Client: What is the target, and how does the starting design sit on it?

Consultant: The target is the [ribosomal protein bS18]-alanine N-acetyltransferase from Neptunomonas, and the design is a 94-residue minibinder. Nothing here has been made or tested, so structures and outcomes alike are predictions.

Target sequence: MVEFSLLCEGNIASIMPIETRLFAEECWSEGQVKSQLNNPRCLNLAVSISKELLGFVLVSSVLDEAELYQIAILPKAQGLGLATSLLHELVNRLKDLGITRLMLEVRETNTAAVKLYTSFGFVLDGCRKGYYTSLQGREDALLYSYQII

Starting design: SSPAKIIADIEAYFAGFDLKIVFEVVREFLESLEEEGDLEEKVEAFAEELDERLGGKLDEPEFRAFMRILRKVAEFSEDEKEELRRLVDEKIAQ

The two are predicted to dock like this:
Amino acid sequence: MVEFSLLCEGNIASIMPIETRLFAEECWSEGQVKSQLNNPRCLNLAVSISKELLGFVLVSSVLDEAELYQIAILPKAQGLGLATSLLHELVNRLKDLGITRLMLEVRETNTAAVKLYTSFGFVLDGCRKGYYTSLQGREDALLYSYQII
Amino acid sequence: SSPAKIIADIEAYFAGFDLKIVFEVVREFLESLEEEGDLEEKVEAFAEELDERLGGKLDEPEFRAFMRILRKVAEFSEDEKEELRRLVDEKIAQ
Repeated sequence: MVEFSLLCEGNIASIMPIETRLFAEECWSEGQVKSQLNNPRCLNLAVSISKELLGFVLVSSVLDEAELYQIAILPKAQGLGLATSLLHELVNRLKDLGITRLMLEVRETNTAAVKLYTSFGFVLDGCRKGYYTSLQGREDALLYSYQII
Repeated sequence: SSPAKIIADIEAYFAGFDLKIVFEVVREFLESLEEEGDLEEKVEAFAEELDERLGGKLDEPEFRAFMRILRKVAEFSEDEKEELRRLVDEKIAQ
């Protein structure tokens, strides 16, 4: 059974290996994750099966808009629709909080994430040129949004 | 899009920091909007100014949240900007 829960400091030990594995040089530090989990303007959800944390999403809000900072599903759990299920749960919780718009920025080369977002119903709003830096140079950010309701 | 709600968001996001410094930077940003200039350049510059005045202690999420706060402030009507300026002045004088 797929279960959703709020992340807390007790989850940091489970989150950090996922961060390192999936985000490499863009992974957040333990301190950054701790700060996110303790911020009252943030909504941070885990997805689990049989009490095993398999993925998470980190979100913040300002006024009636939210930004998705990270979404992660462990490779062994990919292909099960968990990312889509997590996004649906997130949107339902944001709606209950009065949030009307969910925004995100993603590397243009992150094709798996772009496909997830477009398939979910995010709309491309624009692009920030050279927003991301990398060992290979600069890379544009794609800006997506999702209207809640 | 209420000025009072932005004050509350600032207090929540930056509770572990010197809030007087945070509000001073917001006030300076509001004053900068009366002058010509590229908005995104201003937003980034004022976020960097905040980080510097707070001793380089902003994490990436806090830095991005501040930039989003400034963008929302720039979208306020003139009446909303005036109300925000008043509220910020009150917080600084506190």

The binder docks mainly through helices 1 and 4. Helix 1 lies against target N39, R41 and L63, all in loops. Helix 4 reaches target W28 and crosses strand residues including V62, E65, E67 and Y69.

Client: What does K5L/I6L do? Both original residues rest on target L63.

Consultant: The modelled interface improves, and this variant becomes the parent sequence. L6 stays against L63 while L5 only grazes it, and binder E60 and P61 gain packing on target W28 and Q32, respectively. Leucine may fit this nonpolar spot better, but neither substitution can be credited alone.

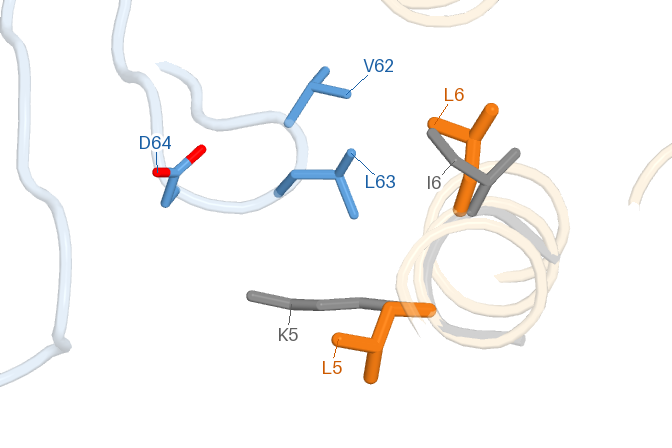
K5L/I6L near target V62, L63 and D64, with old side chains gray, new ones orange and target residues blue. These views use one predicted model apiece and draw its polar contacts as dashes; the discussion ignores those that don't recur across predictions.

Client: In the parent sequence, Y13 lies against target N39, R41 and S60 and hydrogen-bonds to the S61 backbone. Binder R64 pairs with target E67 and touches Y69, while binder R71 sits near the like-charged target R128. What about Y13K/R64T/R71N?

Consultant: It is strongly disfavored by the calculation, which finds no reliable placement for the binder. Lysine would bring positive charge beside target R41, and threonine cannot form the salt bridge to E67. Either could contribute.

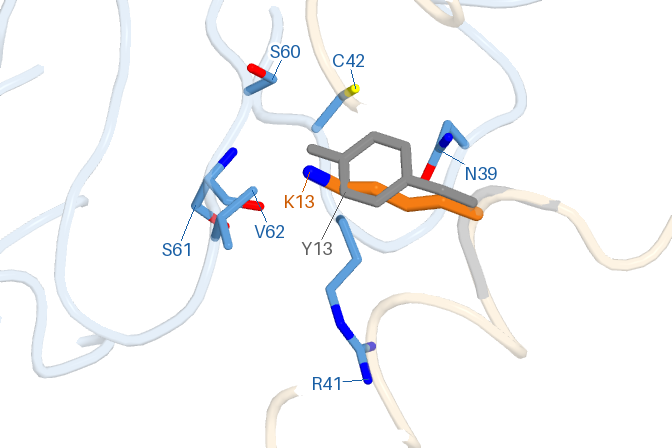
Y13K, laid onto the earlier pose, near target N39, R41, S60 and S61.

Client: Binder D9 forms a salt bridge with target R41 and a hydrogen bond to the L63 backbone, and binder E40 pairs with target R128. How does D9K/E40L fare?

Consultant: The predicted effect is strongly negative, and the docking becomes uncertain. Both acids that faced target arginines are gone, and K9 would probably repel R41.

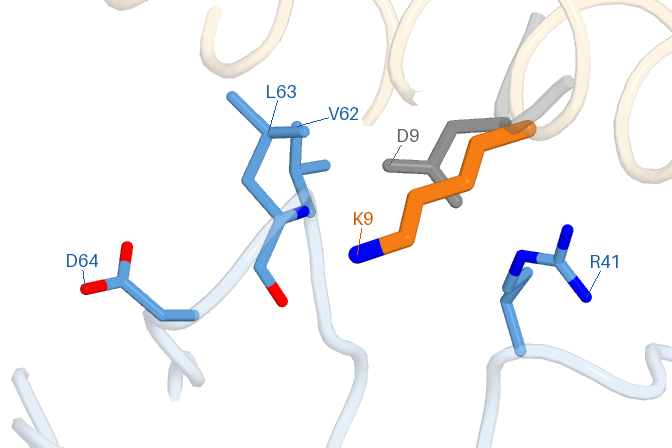
D9K, laid onto the earlier pose, beside target R41 and L63.

Client: D9E/D59R keeps an acid at position 9 and replaces a loop residue that touches target Q32. What happens?

Consultant: This variant underperforms in silico. E9 still pairs with target R41 but loses the hydrogen bond to the L63 backbone, and R59 lies against target W28 and Q32. Binder Y13 also loses its bond to target S61, and binder E40 its salt bridge. Glutamate may be too long to make both of aspartate's interactions, though R59 could share the blame.

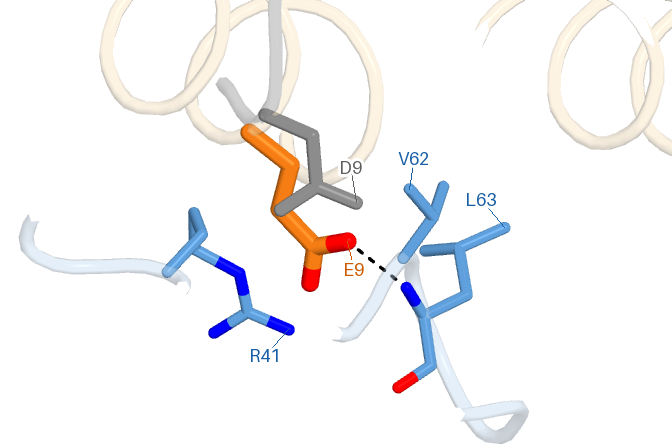
D9E beside target R41, V62 and L63.

Client: And Y13M/P61N, which changes that tyrosine and the proline resting on target W28 and Q32?

Consultant: The modelled interface deteriorates. M13 touches target R41 and V62, and N61 touches W28 and Y69. The hydrogen bond to the target's S61 backbone is gone, which may matter, as may the loss of proline's rigidity early in helix 4.

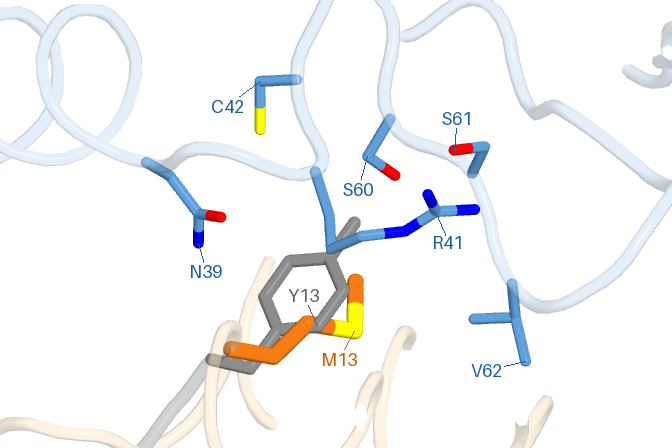
Y13M among target N39, R41, S60, S61 and V62.

Client: L5 only brushes target L63. What does L5W do?

Consultant: It is predicted to bind more weakly. Tryptophan lies against target L63 and D64, but binder E60 leaves target W28, and binder P61 trades Q32 for Y69. The bulky ring may shift the whole binder, so more local contact need not help.

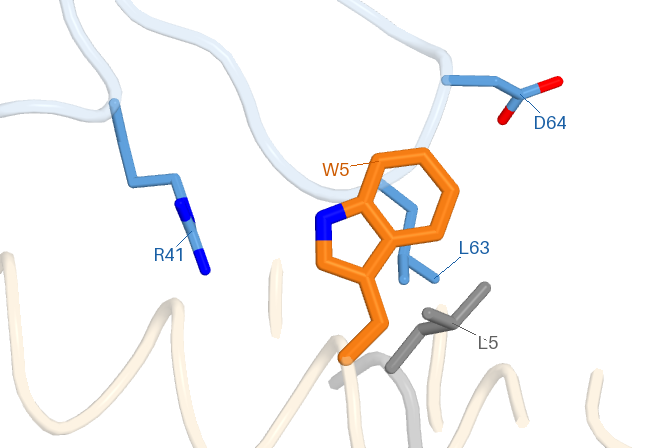
W5 in place of L5, near target R41, L63 and D64.

Client: F76, in a binder loop, also leans on target L63. How about F76L?

Consultant: The predicted effect is negative. L76 makes no lasting contact with the target, and binder A12 and Y13 lose packing on target R41 and N39, respectively. With no other substitution involved, the likely explanation is that leucine lacks the ring's reach.

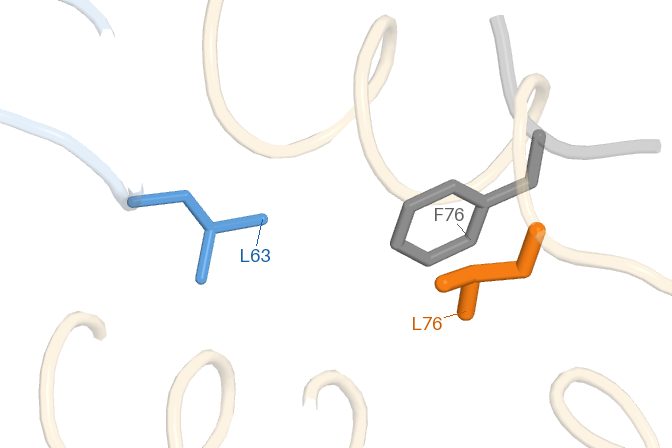
F76L alongside target L63.

Client: L6P/D59L/R71F alters residues next to target L63, Q32 and R128, in that order. What is the result?

Consultant: It underperforms badly in silico, with no dependable binding mode. Proline within helix 1 removes a backbone hydrogen-bond donor and may distort the segment facing L63, although the other substitutions could also hurt.

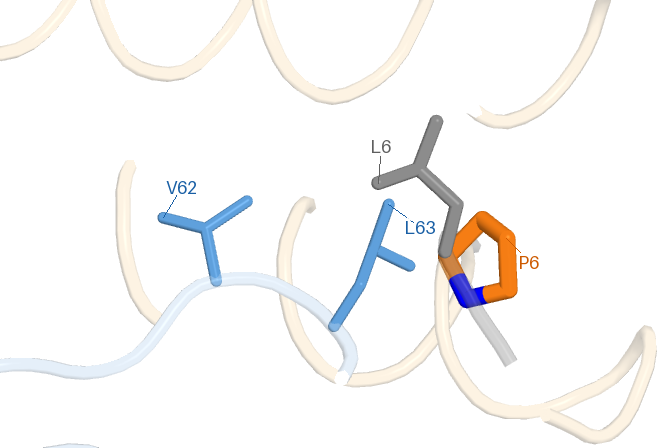
L6P near target V62 and L63.

Client: What about L6R/D9S/E60D? L6 covers target L63, D9 holds R41 and the L63 backbone, and E60 touches W28 and Q32.

Consultant: The calculation heavily disfavors it and cannot settle on a pose. Arginine would put charge against a nonpolar side chain, and serine cannot form a salt bridge with R41. Both are plausible causes.

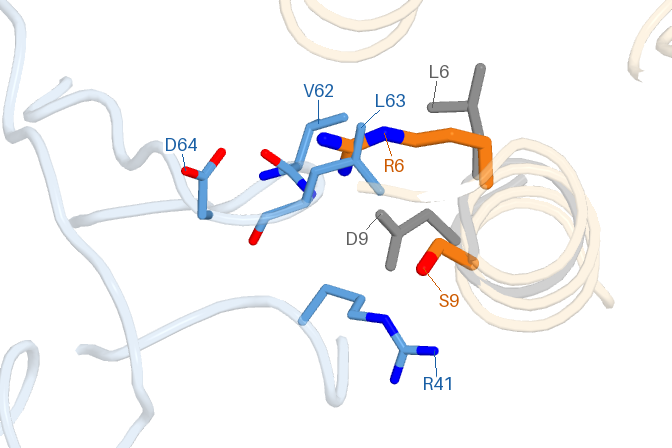
D9S and L6R, laid onto the earlier pose, near target R41, V62, L63 and D64.

Client: What does Y13H do at the site formed by target N39, R41, S60 and S61?

Consultant: It is predicted to bind much more tightly and becomes the parent sequence. H13 keeps the packing on R41 and the bond to the S61 backbone, and adds a hydrogen bond to N39. Binder D9 and A12 gain packing on target R41 and P40, respectively, and the backbone of binder P61 bonds to target Y69. A compact ring with two nitrogens seems to suit this polar site better than tyrosine, methionine or lysine.

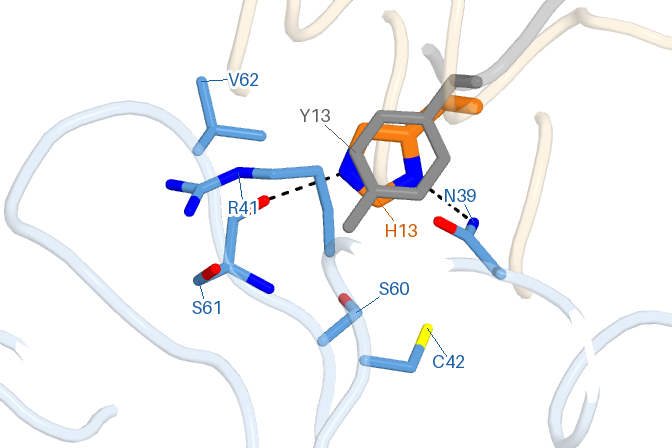
Y13H among target N39, R41, S60 and S61.

Client: Binder R68 now lies across target V62, E67 and M103, with a salt bridge to E67, and F76 still touches L63. How does R68K/F76G do?

Consultant: The modelled interface deteriorates sharply. K68 keeps V62 and the salt bridge but loses its packing on E67 and M103, and G76 has no stable contact. The latter echoes F76L, so lysine's share of the loss is unclear.

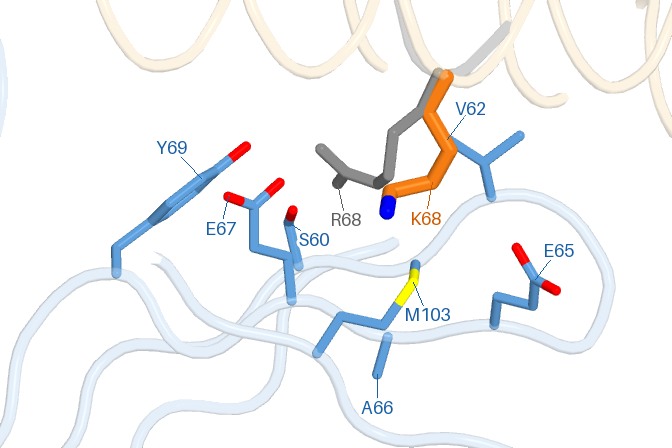
R68K near target V62, E67 and M103.

Client: Binder E60 hydrogen-bonds to target Y131 in this parent sequence. What about E60D alone?

Consultant: The prediction is essentially unchanged, so E60 stays. D60 makes the same bond, suggesting that either acid can reach. That also points toward L6R or D9S as the trouble in the earlier variant containing E60D, though its parent sequence differed.

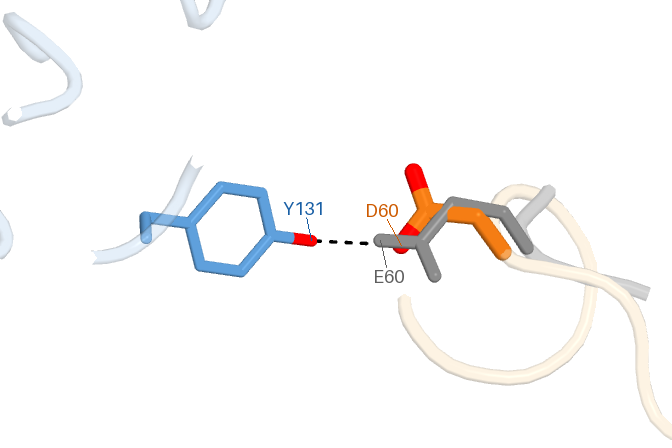
E60D beside target Y131.

Client: In I7V/F63R/R64K, binder I7 and F63 have no regular contact with the target, while R64 pairs with target E67. What comes of it?

Consultant: This variant outperforms the parent sequence in silico and replaces it. K64 forms salt bridges with both target E67 and E105 and rests on Y69, while V7 and R63 stay out of contact. Lysine's fit between the acids is the visible explanation, but indirect effects from the other two cannot be excluded.

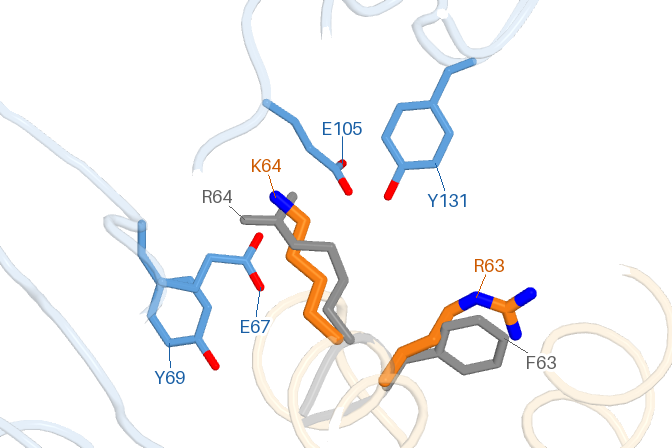
R64K and F63R near target E67, Y69, E105 and Y131.

Client: D9K/P61M/K64R changes the partner of target R41, the proline on target W28 and Y69, and that new lysine. How does it come out?

Consultant: It is predicted to bind far more weakly, with no trustworthy pose. Charge reversal beside R41 is again a suspect. Arginine at 64 docked well enough in earlier designs, so it is unlikely to be the whole cause.

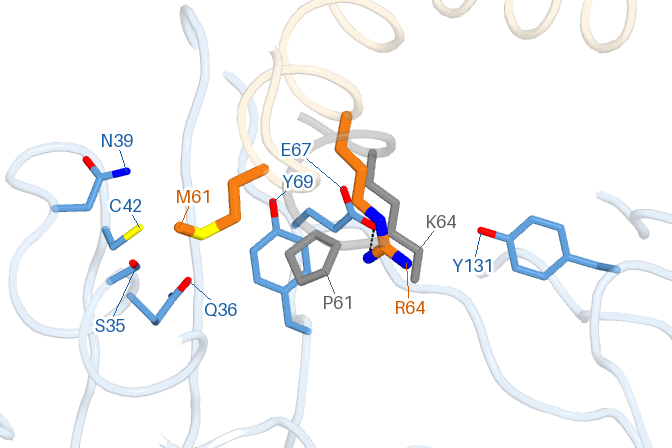
P61M and K64R near target N39, E67 and Y69.

Client: What about L5Q/F14M/K20R? L5 skims target L63, and the other two make no sustained contact.

Consultant: The predicted effect is neutral, and the parent sequence stays. Q5 rests on L63, while M14 and R20 remain off the interface. Position 5 apparently need not be hydrophobic.

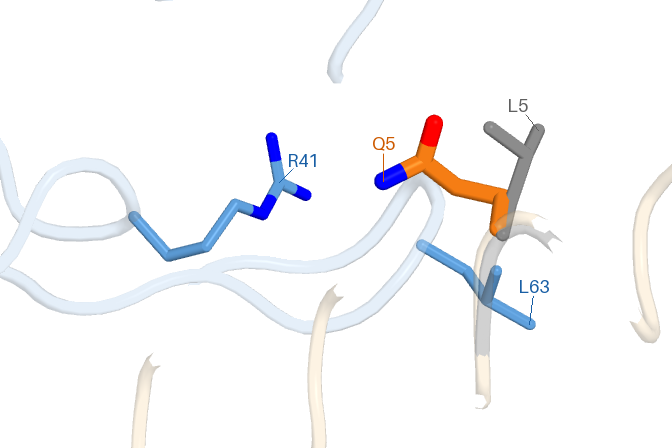
L5Q near target R41 and L63.

Client: Binder E60 bonds to target Y131 but sits near the like-charged E105, K64 bridges target E67 and E105, and M67 has no steady partner. What does E60L/K64W/M67R do?

Consultant: It is disfavored by the calculation. L60 loses contact, and R67 only grazes target Y131. W64 lies against target E67 and Y69 and hydrogen-bonds to E67, but the salt bridges are gone. Those losses probably outweigh any relief of the repulsion near E105.

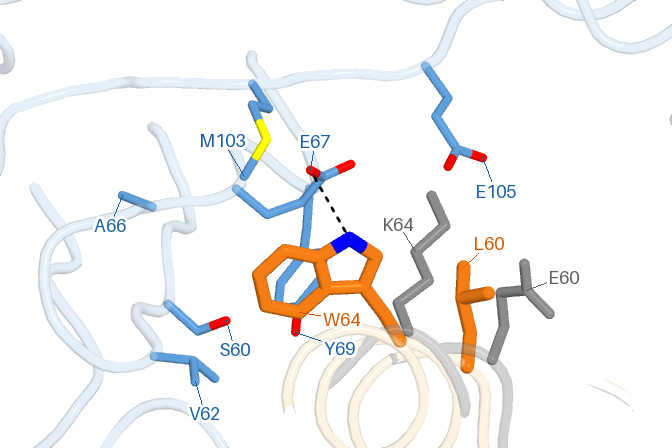
K64W and E60L near target E67, Y69 and E105.

Client: And D9S/A12R? D9 holds target R41 and the L63 backbone, and A12 sits against P40 and R41.

Consultant: The predicted effect is severely negative, leaving the binder without a well-defined position. An acid is removed and a bulky positive residue added beside R41, so repulsion and crowding are both plausible.

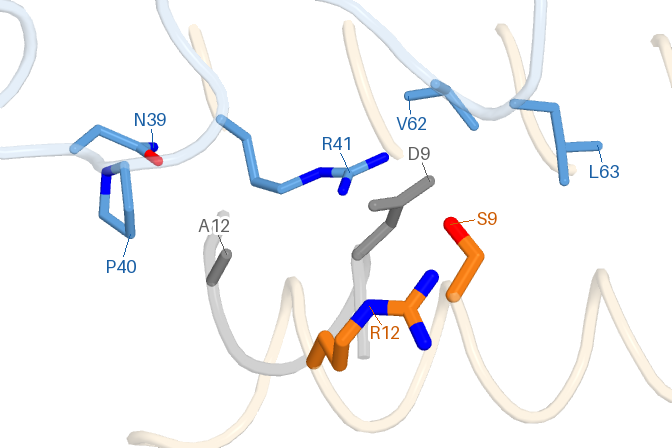
D9S/A12R near target P40, R41 and L63.

Client: How does L5Y fare, given the leucine's light touch on target L63?

Consultant: It performs about the same in silico and is not kept. Tyrosine also just brushes L63, which fits a peripheral position that tolerates several side chains, though tryptophan was disfavored.

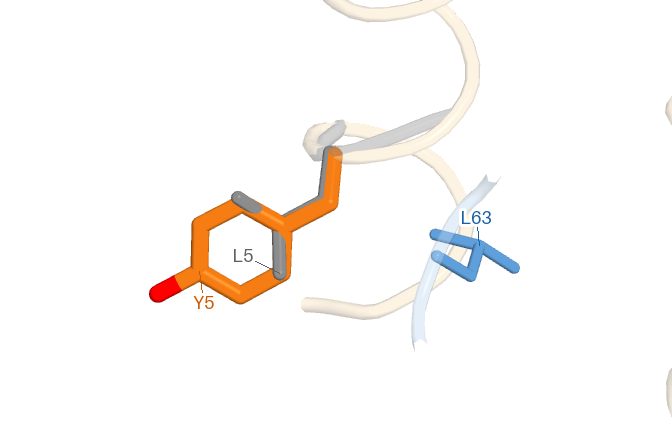
L5Y beside target L63.

Client: Which design is best overall?

Consultant: The one carrying K5L/I6L/I7V/Y13H/F63R/R64K. It is predicted to bind much more tightly than the starting design, and its interface is modelled with confidence.

Final design: SSPALLVADIEAHFAGFDLKIVFEVVREFLESLEEEGDLEEKVEAFAEELDERLGGKLDEPERKAFMRILRKVAEFSEDEKEELRRLVDEKIAQ

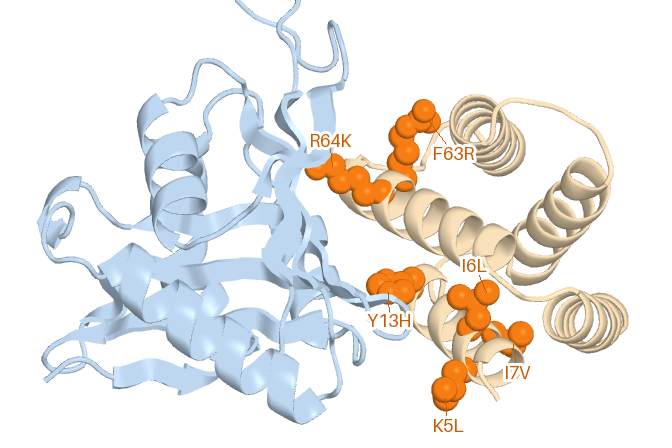
The final complex, with the target pale blue, the binder pale orange and side chains that differ from the start as orange spheres.

Client: So what does this target want from a binder?

Consultant: On helix 1, the predictions favor histidine at 13, bonding to target N39 and the S61 backbone, which is the clearest single gain. They also favor aspartate at 9, engaging target R41 and the L63 backbone. Every variant that replaces it does worse, although each carries other substitutions too. A small residue at 12 appears to suit target P40 and R41, and nonpolar L6 and F76 cover target L63.

On helix 4, the favored design has an acid at 60 for target Y131 and proline at 61 against W28 and Y69. Positive side chains meet the target's acids: K64 with E67 and E105, R68 with E65, and K72 with D64 and E65. Binder R68 and I69 also cover target V62. These roles are less certain, since most were varied only in combination, and 69 and 72 not at all.

The predictions argue against positive charge beside target R41, proline within helix 1, a smaller side chain at 76, and tryptophan at 5 or in place of the charge at 64.